# Shaping a minibinder against an actinomycete polyketide cyclase family protein

The target is an Actinomycetes protein, or possibly one domain of it, from the polyketide cyclase / dehydrase and lipid transport family.

Target sequence: MERLDRDTVRLQVEATAESLYDLVSDVSRTPQWSPKVVSCSWLDGHTEAAVGARFLARNKERWLTWSNKPVVETTERGREFAFTRTEPGGGTIRWFYRFAPSGSGTIVEHGYEVLRPVPLALHVSLRVLLGIRDLRSDLHQNMTTSLGRLADIATTRPAQQAPTEPA

The binder is a minibinder of 75 residues in three helices.

Starting sequence: MTEEQRYKAKFAIILNYMAEVMPGGFSPEQREQIKFAIEKYKGYFEDEEEFEELAKKTEEEAREALAEVEADFRR

Co-folded model of the target and the binder:
Amino acid sequence: MERLDRDTVRLQVEATAESLYDLVSDVSRTPQWSPKVVSCSWLDGHTEAAVGARFLARNKERWLTWSNKPVVETTERGREFAFTRTEPGGGTIRWFYRFAPSGSGTIVEHGYEVLRPVPLALHVSLRVLLGIRDLRSDLHQNMTTSLGRLADIATTRPAQQAPTEPA
Amino acid sequence: MTEEQRYKAKFAIILNYMAEVMPGGFSPEQREQIKFAIEKYKGYFEDEEEFEELAKKTEEEAREALAEVEADFRR
């Protein structure tokens, strides 16, 4: 029986590893690249990434909303940002971003590793409620989209942000 | 009834179905929470027949989805 186990996507981005790390470790910005994420905010008095820090992640797809409280595991600036989250109905997944210098930029690796299996009840629920027939493929597409958006943010000035307040 | 309320009811029905067909996969506390959610979400419906129609349809969808998931996992 094949289960969700691990997957990763990679992209060359013409930005420094440290700038990319600073971007992904600011969890409040996650909705800017990650599909489905509505908001992320630090919990328990934290204001920045630290090992053991928790944040509230709120998600939505169609009429279904859900949340979880990931725990930060790795904060190696310019090398890796990672956290672990428990999915609704069980299952524990470690999510990561890894950075390696490459030419004038950085190879960004974004992916996951399943630590505790996603239960059949969640697979069934996702299929019935959201039409997700292949969770692995859905996650792969979401990660690919996330990296593309991250690259855009890191390498271009945000054209749609107002640059100044009116006087 | 909103679509969000309908989805919540369907989710509880799916979990209840899964608890029935996979008894070792859910704790007694989880089963009690599922039963409580079912009773709570019945209140979104004008009458019990409306809820039972949704439950029957949703259980059929869950049964079919479970068979598909299990077949996919064996490939």

The site centres on a largely hydrophobic helical stretch of the target, from Leu120 to Leu129. Around it lie Trp63, a loop through Pro88 and Gly89, the amino terminus, and the positive charges of Arg127 and Arg133. The binder meets it mainly with its first and third helices.

All structures and binding outcomes here are computed by a prediction model, and none comes from an experiment. Each trial swaps binder residues in the baseline, the best design up to that point, and is compared with it.

## Trial 1: Glu61 to Phe, Ala62 to Leu

This pair is predicted to bind far worse, and the baseline stands. In the starting design, Glu61 rests against target Val128, while Ala62 only grazes target Val124 and Val128. The larger side chains may crowd that surface, but the variant has no reliable modelled placement in which to check.

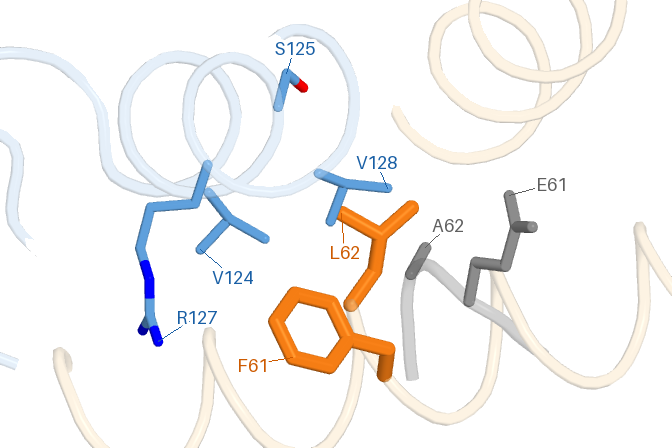
Glu61 to Phe and Ala62 to Leu near target Val124, Arg127 and Val128, with old side chains gray, new ones orange and target residues blue. Dashes in these pictures mark polar contacts in a single prediction; the text goes by what most predictions agree on, which may be fewer bonds.

## Trial 2: Met22 to Gln, Phe26 to Trp

Predicted binding is about the same, so neither swap is kept. Phe26 only brushes target Ala121, whereas the broader Trp lies against both Ala121 and Gly89. Gln22 gives up most of methionine's contact with target Leu120. Binder Phe11 also reaches target Leu64, but the added contacts bring no net benefit.

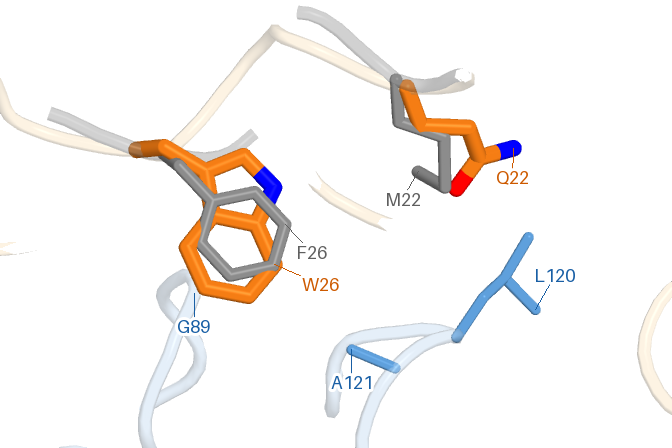
Phe26 to Trp and Met22 to Gln beside target Gly89, Leu120 and Ala121, with the old binder laid onto the new pose.

## Trial 3: Glu3 to Lys, Phe26 to Trp, Tyr44 to Trp, Asp72 to Glu

The variant is predicted to bind better and becomes the baseline. Trp26 again covers target Gly89 and Ala121. Glu72 keeps aspartate's salt bridge to target Arg127 and adds contact with target Met1. Lys3 leans on target Trp63 as Glu did, and position 44 has no steady contact either way. No single swap can take the credit.

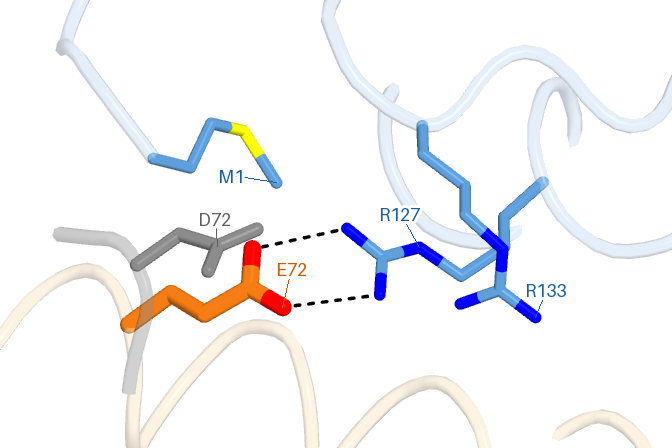
Asp72 to Glu with target Met1, Arg127 and Arg133.

## Trial 4: Lys3 to Met, Met22 to Ile, Ala62 to Val, Glu72 to Arg

Predicted binding hardly changes, and the baseline stays. Arg72 cannot form the salt bridge to target Arg127, and instead hydrogen-bonds to the backbone of target Arg133 and touches target Asp134. Val62 gains contact with target Val124, Ile22 slips back from target Leu120, and Met3 remains on target Trp63. Gains and losses may cancel.

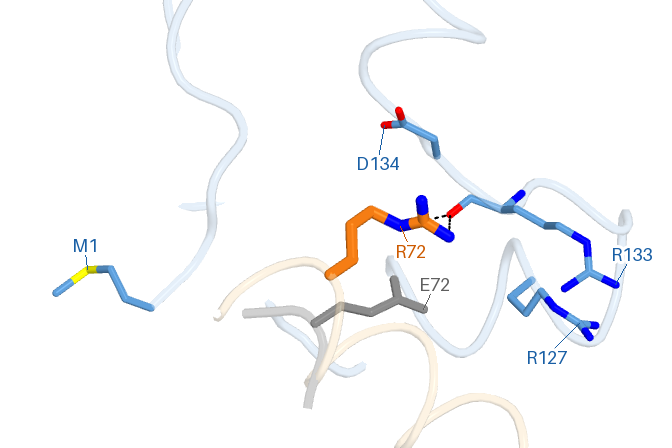
Glu72 to Arg among target Met1, Arg127, Arg133 and Asp134.

## Trial 5: Tyr7 to Asn

With this swap the design is predicted to bind far worse, so Tyr stays. Its ring, on the first helix, spans target Trp63, Leu64 and Leu129. The small, polar Asn reaches only Trp63, and binder Lys3 loses its own contact with that residue. This hydrophobic patch appears to need a broad side chain to cover it.

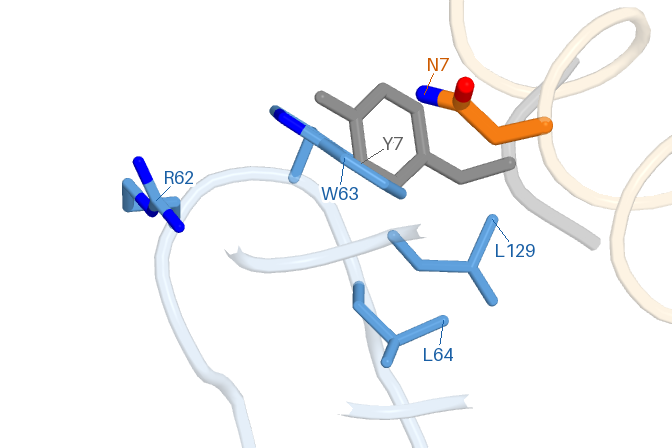
Tyr7 to Asn facing target Trp63, Leu64 and Leu129.

## Trial 6: Glu72 to Asp

Restoring the original residue leaves predicted binding essentially level, and Glu is retained. Both acids pair with target Arg127 and touch target Met1, and Asp72 adds a backbone hydrogen bond to Met1. The acid's length seems to matter little, which suggests that the gain in trial 3 comes from the other swaps.

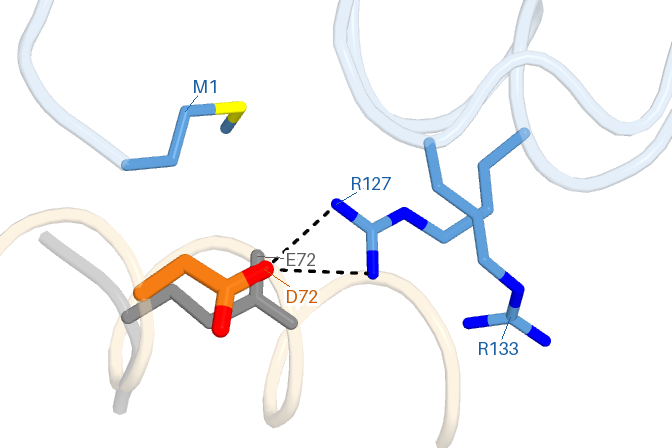
Glu72 to Asp beside target Met1, Arg127 and Arg133.

## Trial 7: Lys3 to Tyr, Met18 to Ile, Gly25 to Tyr, Glu72 to Trp

This set is predicted to bind worse and is dropped. Met18 touches target Leu120, Ala121 and Val124, but the shorter, branched Ile keeps only Ala121. Trp72 trades the salt bridge for contact with the target's first three residues and His123, while binder Phe73 loses target Met1 and Arg3.

Tyr25 adds packing and hydrogen bonds at target Leu120 and Ala121, and Tyr3 stays on target Trp63. The new aromatic contacts apparently fail to repay the losses.

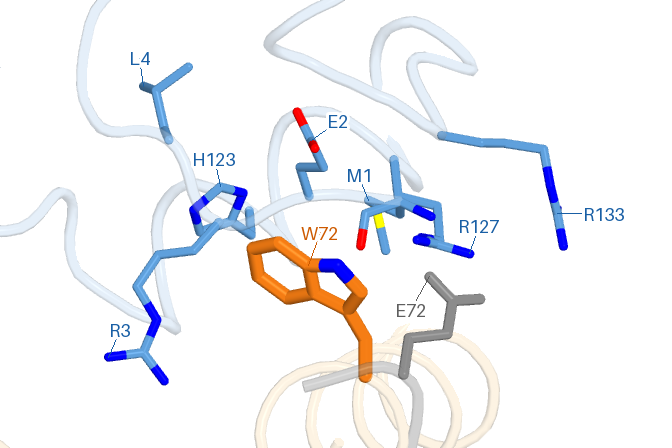
Glu72 to Trp near target Met1, Glu2, Arg3, His123 and Arg127.

## Trial 8: Tyr7 to Trp, Phe11 to Leu, Glu61 to Ser, Glu72 to Ile

The model predicts worse binding, leaving the baseline in place. Trp7 gains target Arg62 and Leu130 but releases Leu64. Leu11 holds target Leu129 while losing phenylalanine's reach to Leu64 and Ser125. Ser61 still meets target Val128, and Ile72 forfeits the salt bridge. Uncovering target Leu64 is one plausible cost among several.

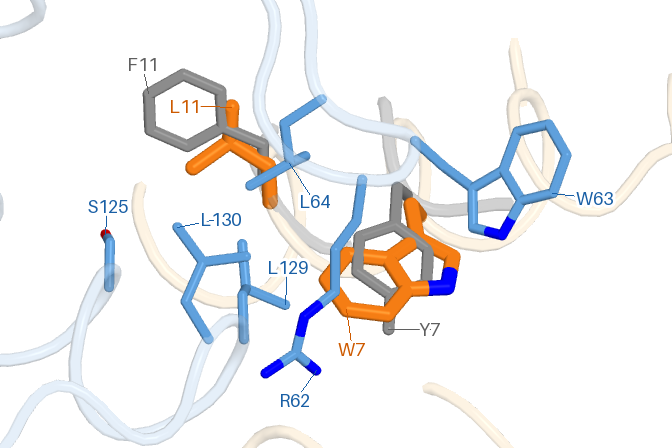
Tyr7 to Trp and Phe11 to Leu against target Trp63, Leu64, Ser125 and Leu129.

## Trial 9: Met22 to Gln, Ser27 to Thr

Together these loop swaps are predicted to bind better, and both enter the baseline. Gln22 only skims target Leu120, where Met made firmer contact, and neither Ser27 nor Thr27 steadily touches the target. Binder Val69 regains a contact with target Arg127, but the contacts do little to explain the improvement.

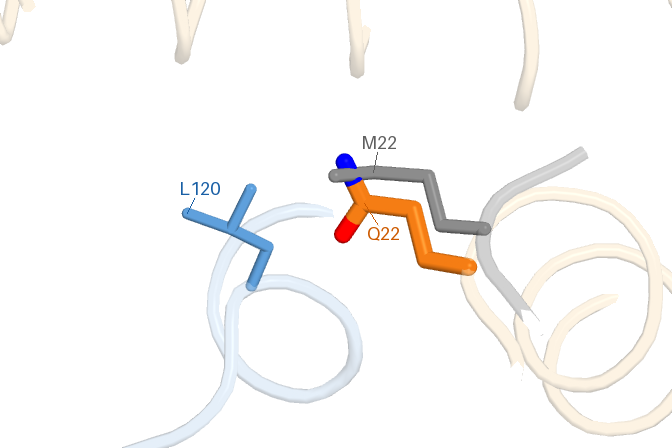
Met22 to Gln next to target Leu120.

## Trial 10: Gln30 to Glu

The Glu variant is predicted to bind better and takes over as the baseline. Gln30, on the second helix, sits loosely beside target Glu87, Gly89 and Gly90. Glu30 forms a hydrogen bond to the backbone of Gly89. A carboxylate is a strong acceptor, and glycine leaves its backbone NH accessible, so this bond probably accounts for the gain.

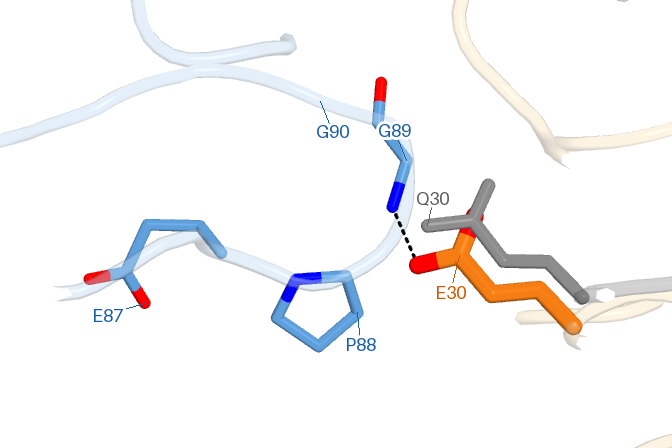
Gln30 to Glu at target Glu87, Pro88, Gly89 and Gly90.

## Trial 11: Ile14 to Thr, Met18 to Gln, Gln22 to His, Phe73 to Leu

Far worse binding is predicted, and the swaps are discarded. Thr14 loses target Leu129. Gln18 gains hydrogen bonds to target Ala121 and Ser125 but leaves Leu120, as does His22. Leu73 stays at the target's amino terminus yet misses Leu120 and His123, which the Phe ring reaches. Binder Glu30 also loses its hydrogen bond. New polar contacts seem a poor exchange for covering the target's leucines.

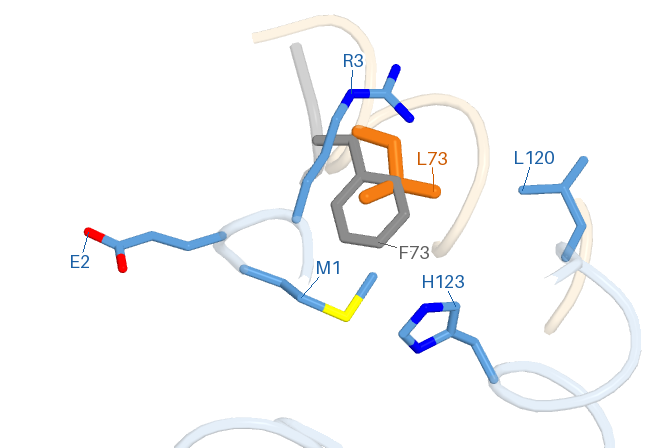
Phe73 to Leu with target Met1, Arg3, Leu120 and His123.

## Trial 12: Glu4 to Phe, Leu15 to Ile, Ala62 to Phe, Glu68 to Ser

This design is predicted to bind far worse and is not kept. Its position on the target is uncertain, so only the baseline offers clues. There, Glu4 forms a salt bridge with target Lys60, and Glu68 with target Arg127 and Arg133. Neither replacement can do so. Ile15 also alters the side chain on target Pro88, and Phe62 adds bulk near target Val124.

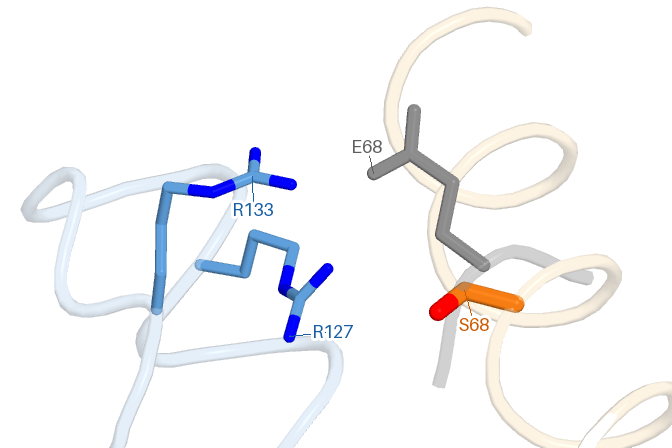
Glu68 to Ser near target Arg127 and Arg133, with the variant laid onto the earlier design's pose.

## Trial 13: Ile14 to Leu, Trp26 to Phe, Ala65 to Phe, Val69 to Ile

The combination is predicted to bind far worse, so the baseline holds. No dependable pose emerges. In the baseline, Ile14 fits against target Ser125, Val128 and Leu129, Trp26 against Pro88, Gly89 and Ala121, Ala65 against Arg127, and Val69 against His123. Although every swap stays hydrophobic, the new shapes may not fit, with Ala to Phe the largest change.

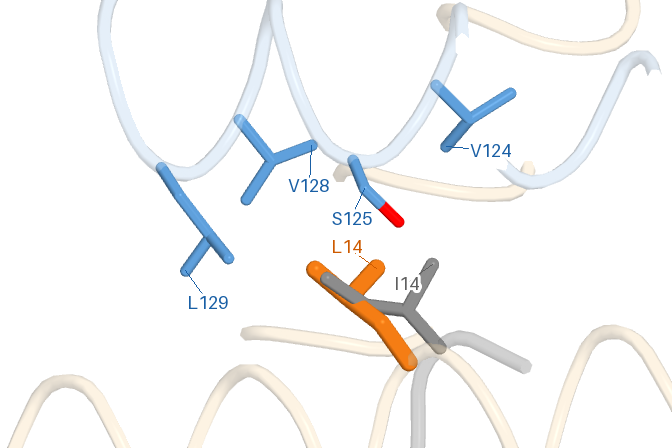
Ile14 to Leu beside target Val124, Ser125, Val128 and Leu129.

## Trial 14: Trp26 to Met, Glu70 to Ile

The pair is predicted to bind worse and is set aside. Met26 keeps target Gly89 but loses Pro88 and Ala121, and the hydrogen bond from binder Glu30 disappears. Ile70, though more hydrophobic than Glu, makes less contact with target Leu120. The flat Trp ring may help hold the target loop beside Glu30, though the two swaps cannot be separated.

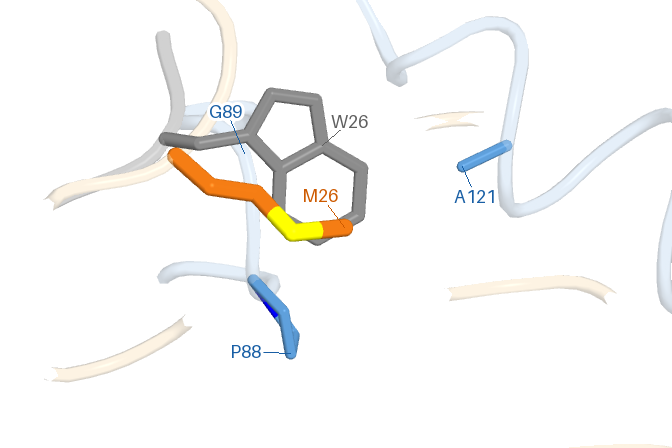
Trp26 to Met against target Pro88, Gly89 and Ala121.

## Trial 15: Met18 to Val, Gln22 to Ile, Glu61 to Phe, Phe73 to Ile

Here the prediction is for far worse binding, and nothing is carried forward. The model cannot place the variant with confidence. Met18 and Phe73 both cover target Leu120 in the baseline, and their smaller replacements may fall short. Ile22 changes only a marginal contact, while Phe61 again puts a ring beside target Val128.

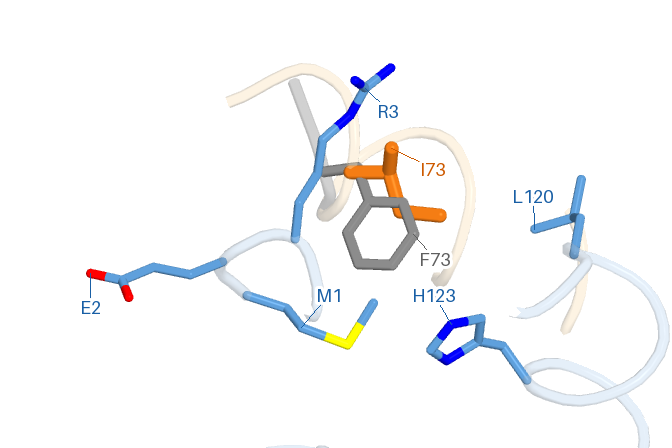
Phe73 to Ile near target Met1, Arg3, Leu120 and His123.

## Trial 16: Lys3 to Arg, Leu15 to Phe, Ala62 to Gly, Ala65 to Ser

These swaps are predicted to bind worse, and the baseline is unchanged. Arg3 stays on target Trp63, and Phe15 adds target Ser125 to its contact with Pro88. Gly62 remains peripheral, while Ser65 loosens from target Arg127. Binder Glu4 loses its salt bridge, and binder Tyr7 leaves target Leu64 and Leu129. The larger Phe15 may shift the first helix, and Gly and Ser may weaken the third.

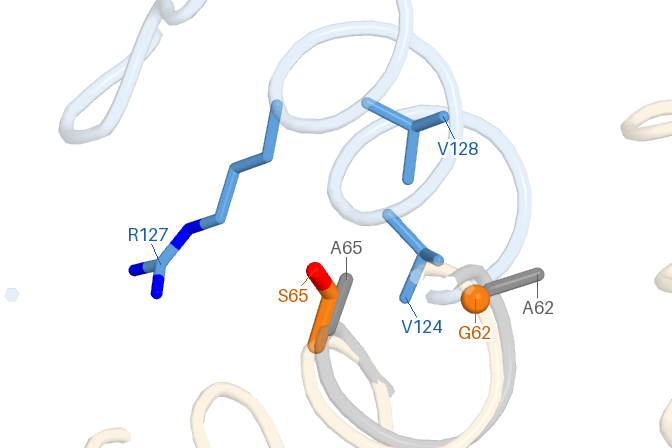
Ala65 to Ser and Ala62 to Gly opposite target Val124, Arg127 and Val128.

## Trial 17: Leu15 to Pro, Ala62 to Ile

The variant is predicted to bind far worse and is rejected. Ile62 gains contact with target Val124, but Pro15 loses target Pro88. Along the first helix, Glu4, Lys10 and Phe11 lose target Lys60, Leu129 and Ser125, respectively. Proline lacks the backbone NH that a helix needs, so distortion is a likely cause.

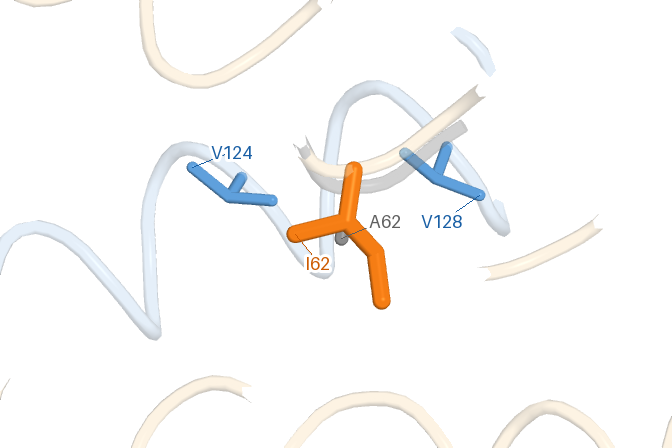
Ala62 to Ile facing target Val124 and Val128.

## The resulting design

The best design is the baseline set in trial 10, combining Lys3, Gln22, Trp26, Thr27, Glu30, Trp44 and Glu72. It has a confidently modelled interface and is predicted to bind far better than the start.

Final sequence: MTKEQRYKAKFAIILNYMAEVQPGGWTPEEREQIKFAIEKYKGWFEDEEEFEELAKKTEEEAREALAEVEAEFRR

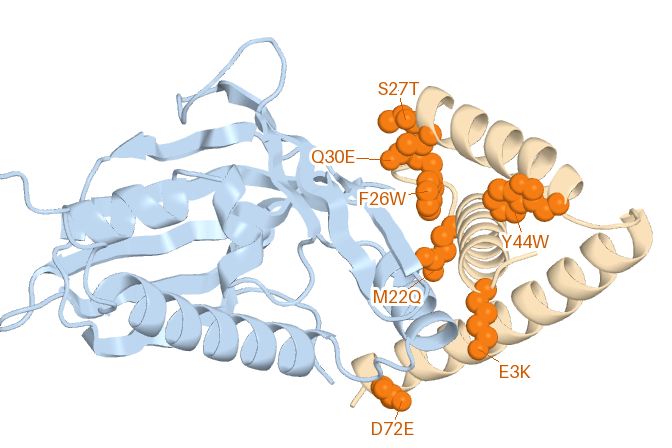
The final complex, with the target pale blue, the binder pale orange and side chains that differ from the start as orange spheres.

## What this target wants from a binder

The predictions favor broad hydrophobic coverage: binder Tyr7 and Phe11 over target Leu64 and Leu129, Ile14 and Met18 along the target helix, and Phe73 between target Leu120 and the amino terminus. At the target's Gly89 loop, they favor a large ring at binder position 26 and an acceptor, Glu, at 30. Only Tyr7 and Glu30 among these are tested by single swaps.

Binder Glu4 and Glu68 complement the target's positive rim at Lys60, Arg127 and Arg133. Position 72 accepts either acid, and even Arg in one combination.

The predictions argue against a small polar residue at binder position 7 and, less directly, against shrinking the other hydrophobic anchors, placing proline in the first helix, or putting bulky side chains at 61, 62 and 65.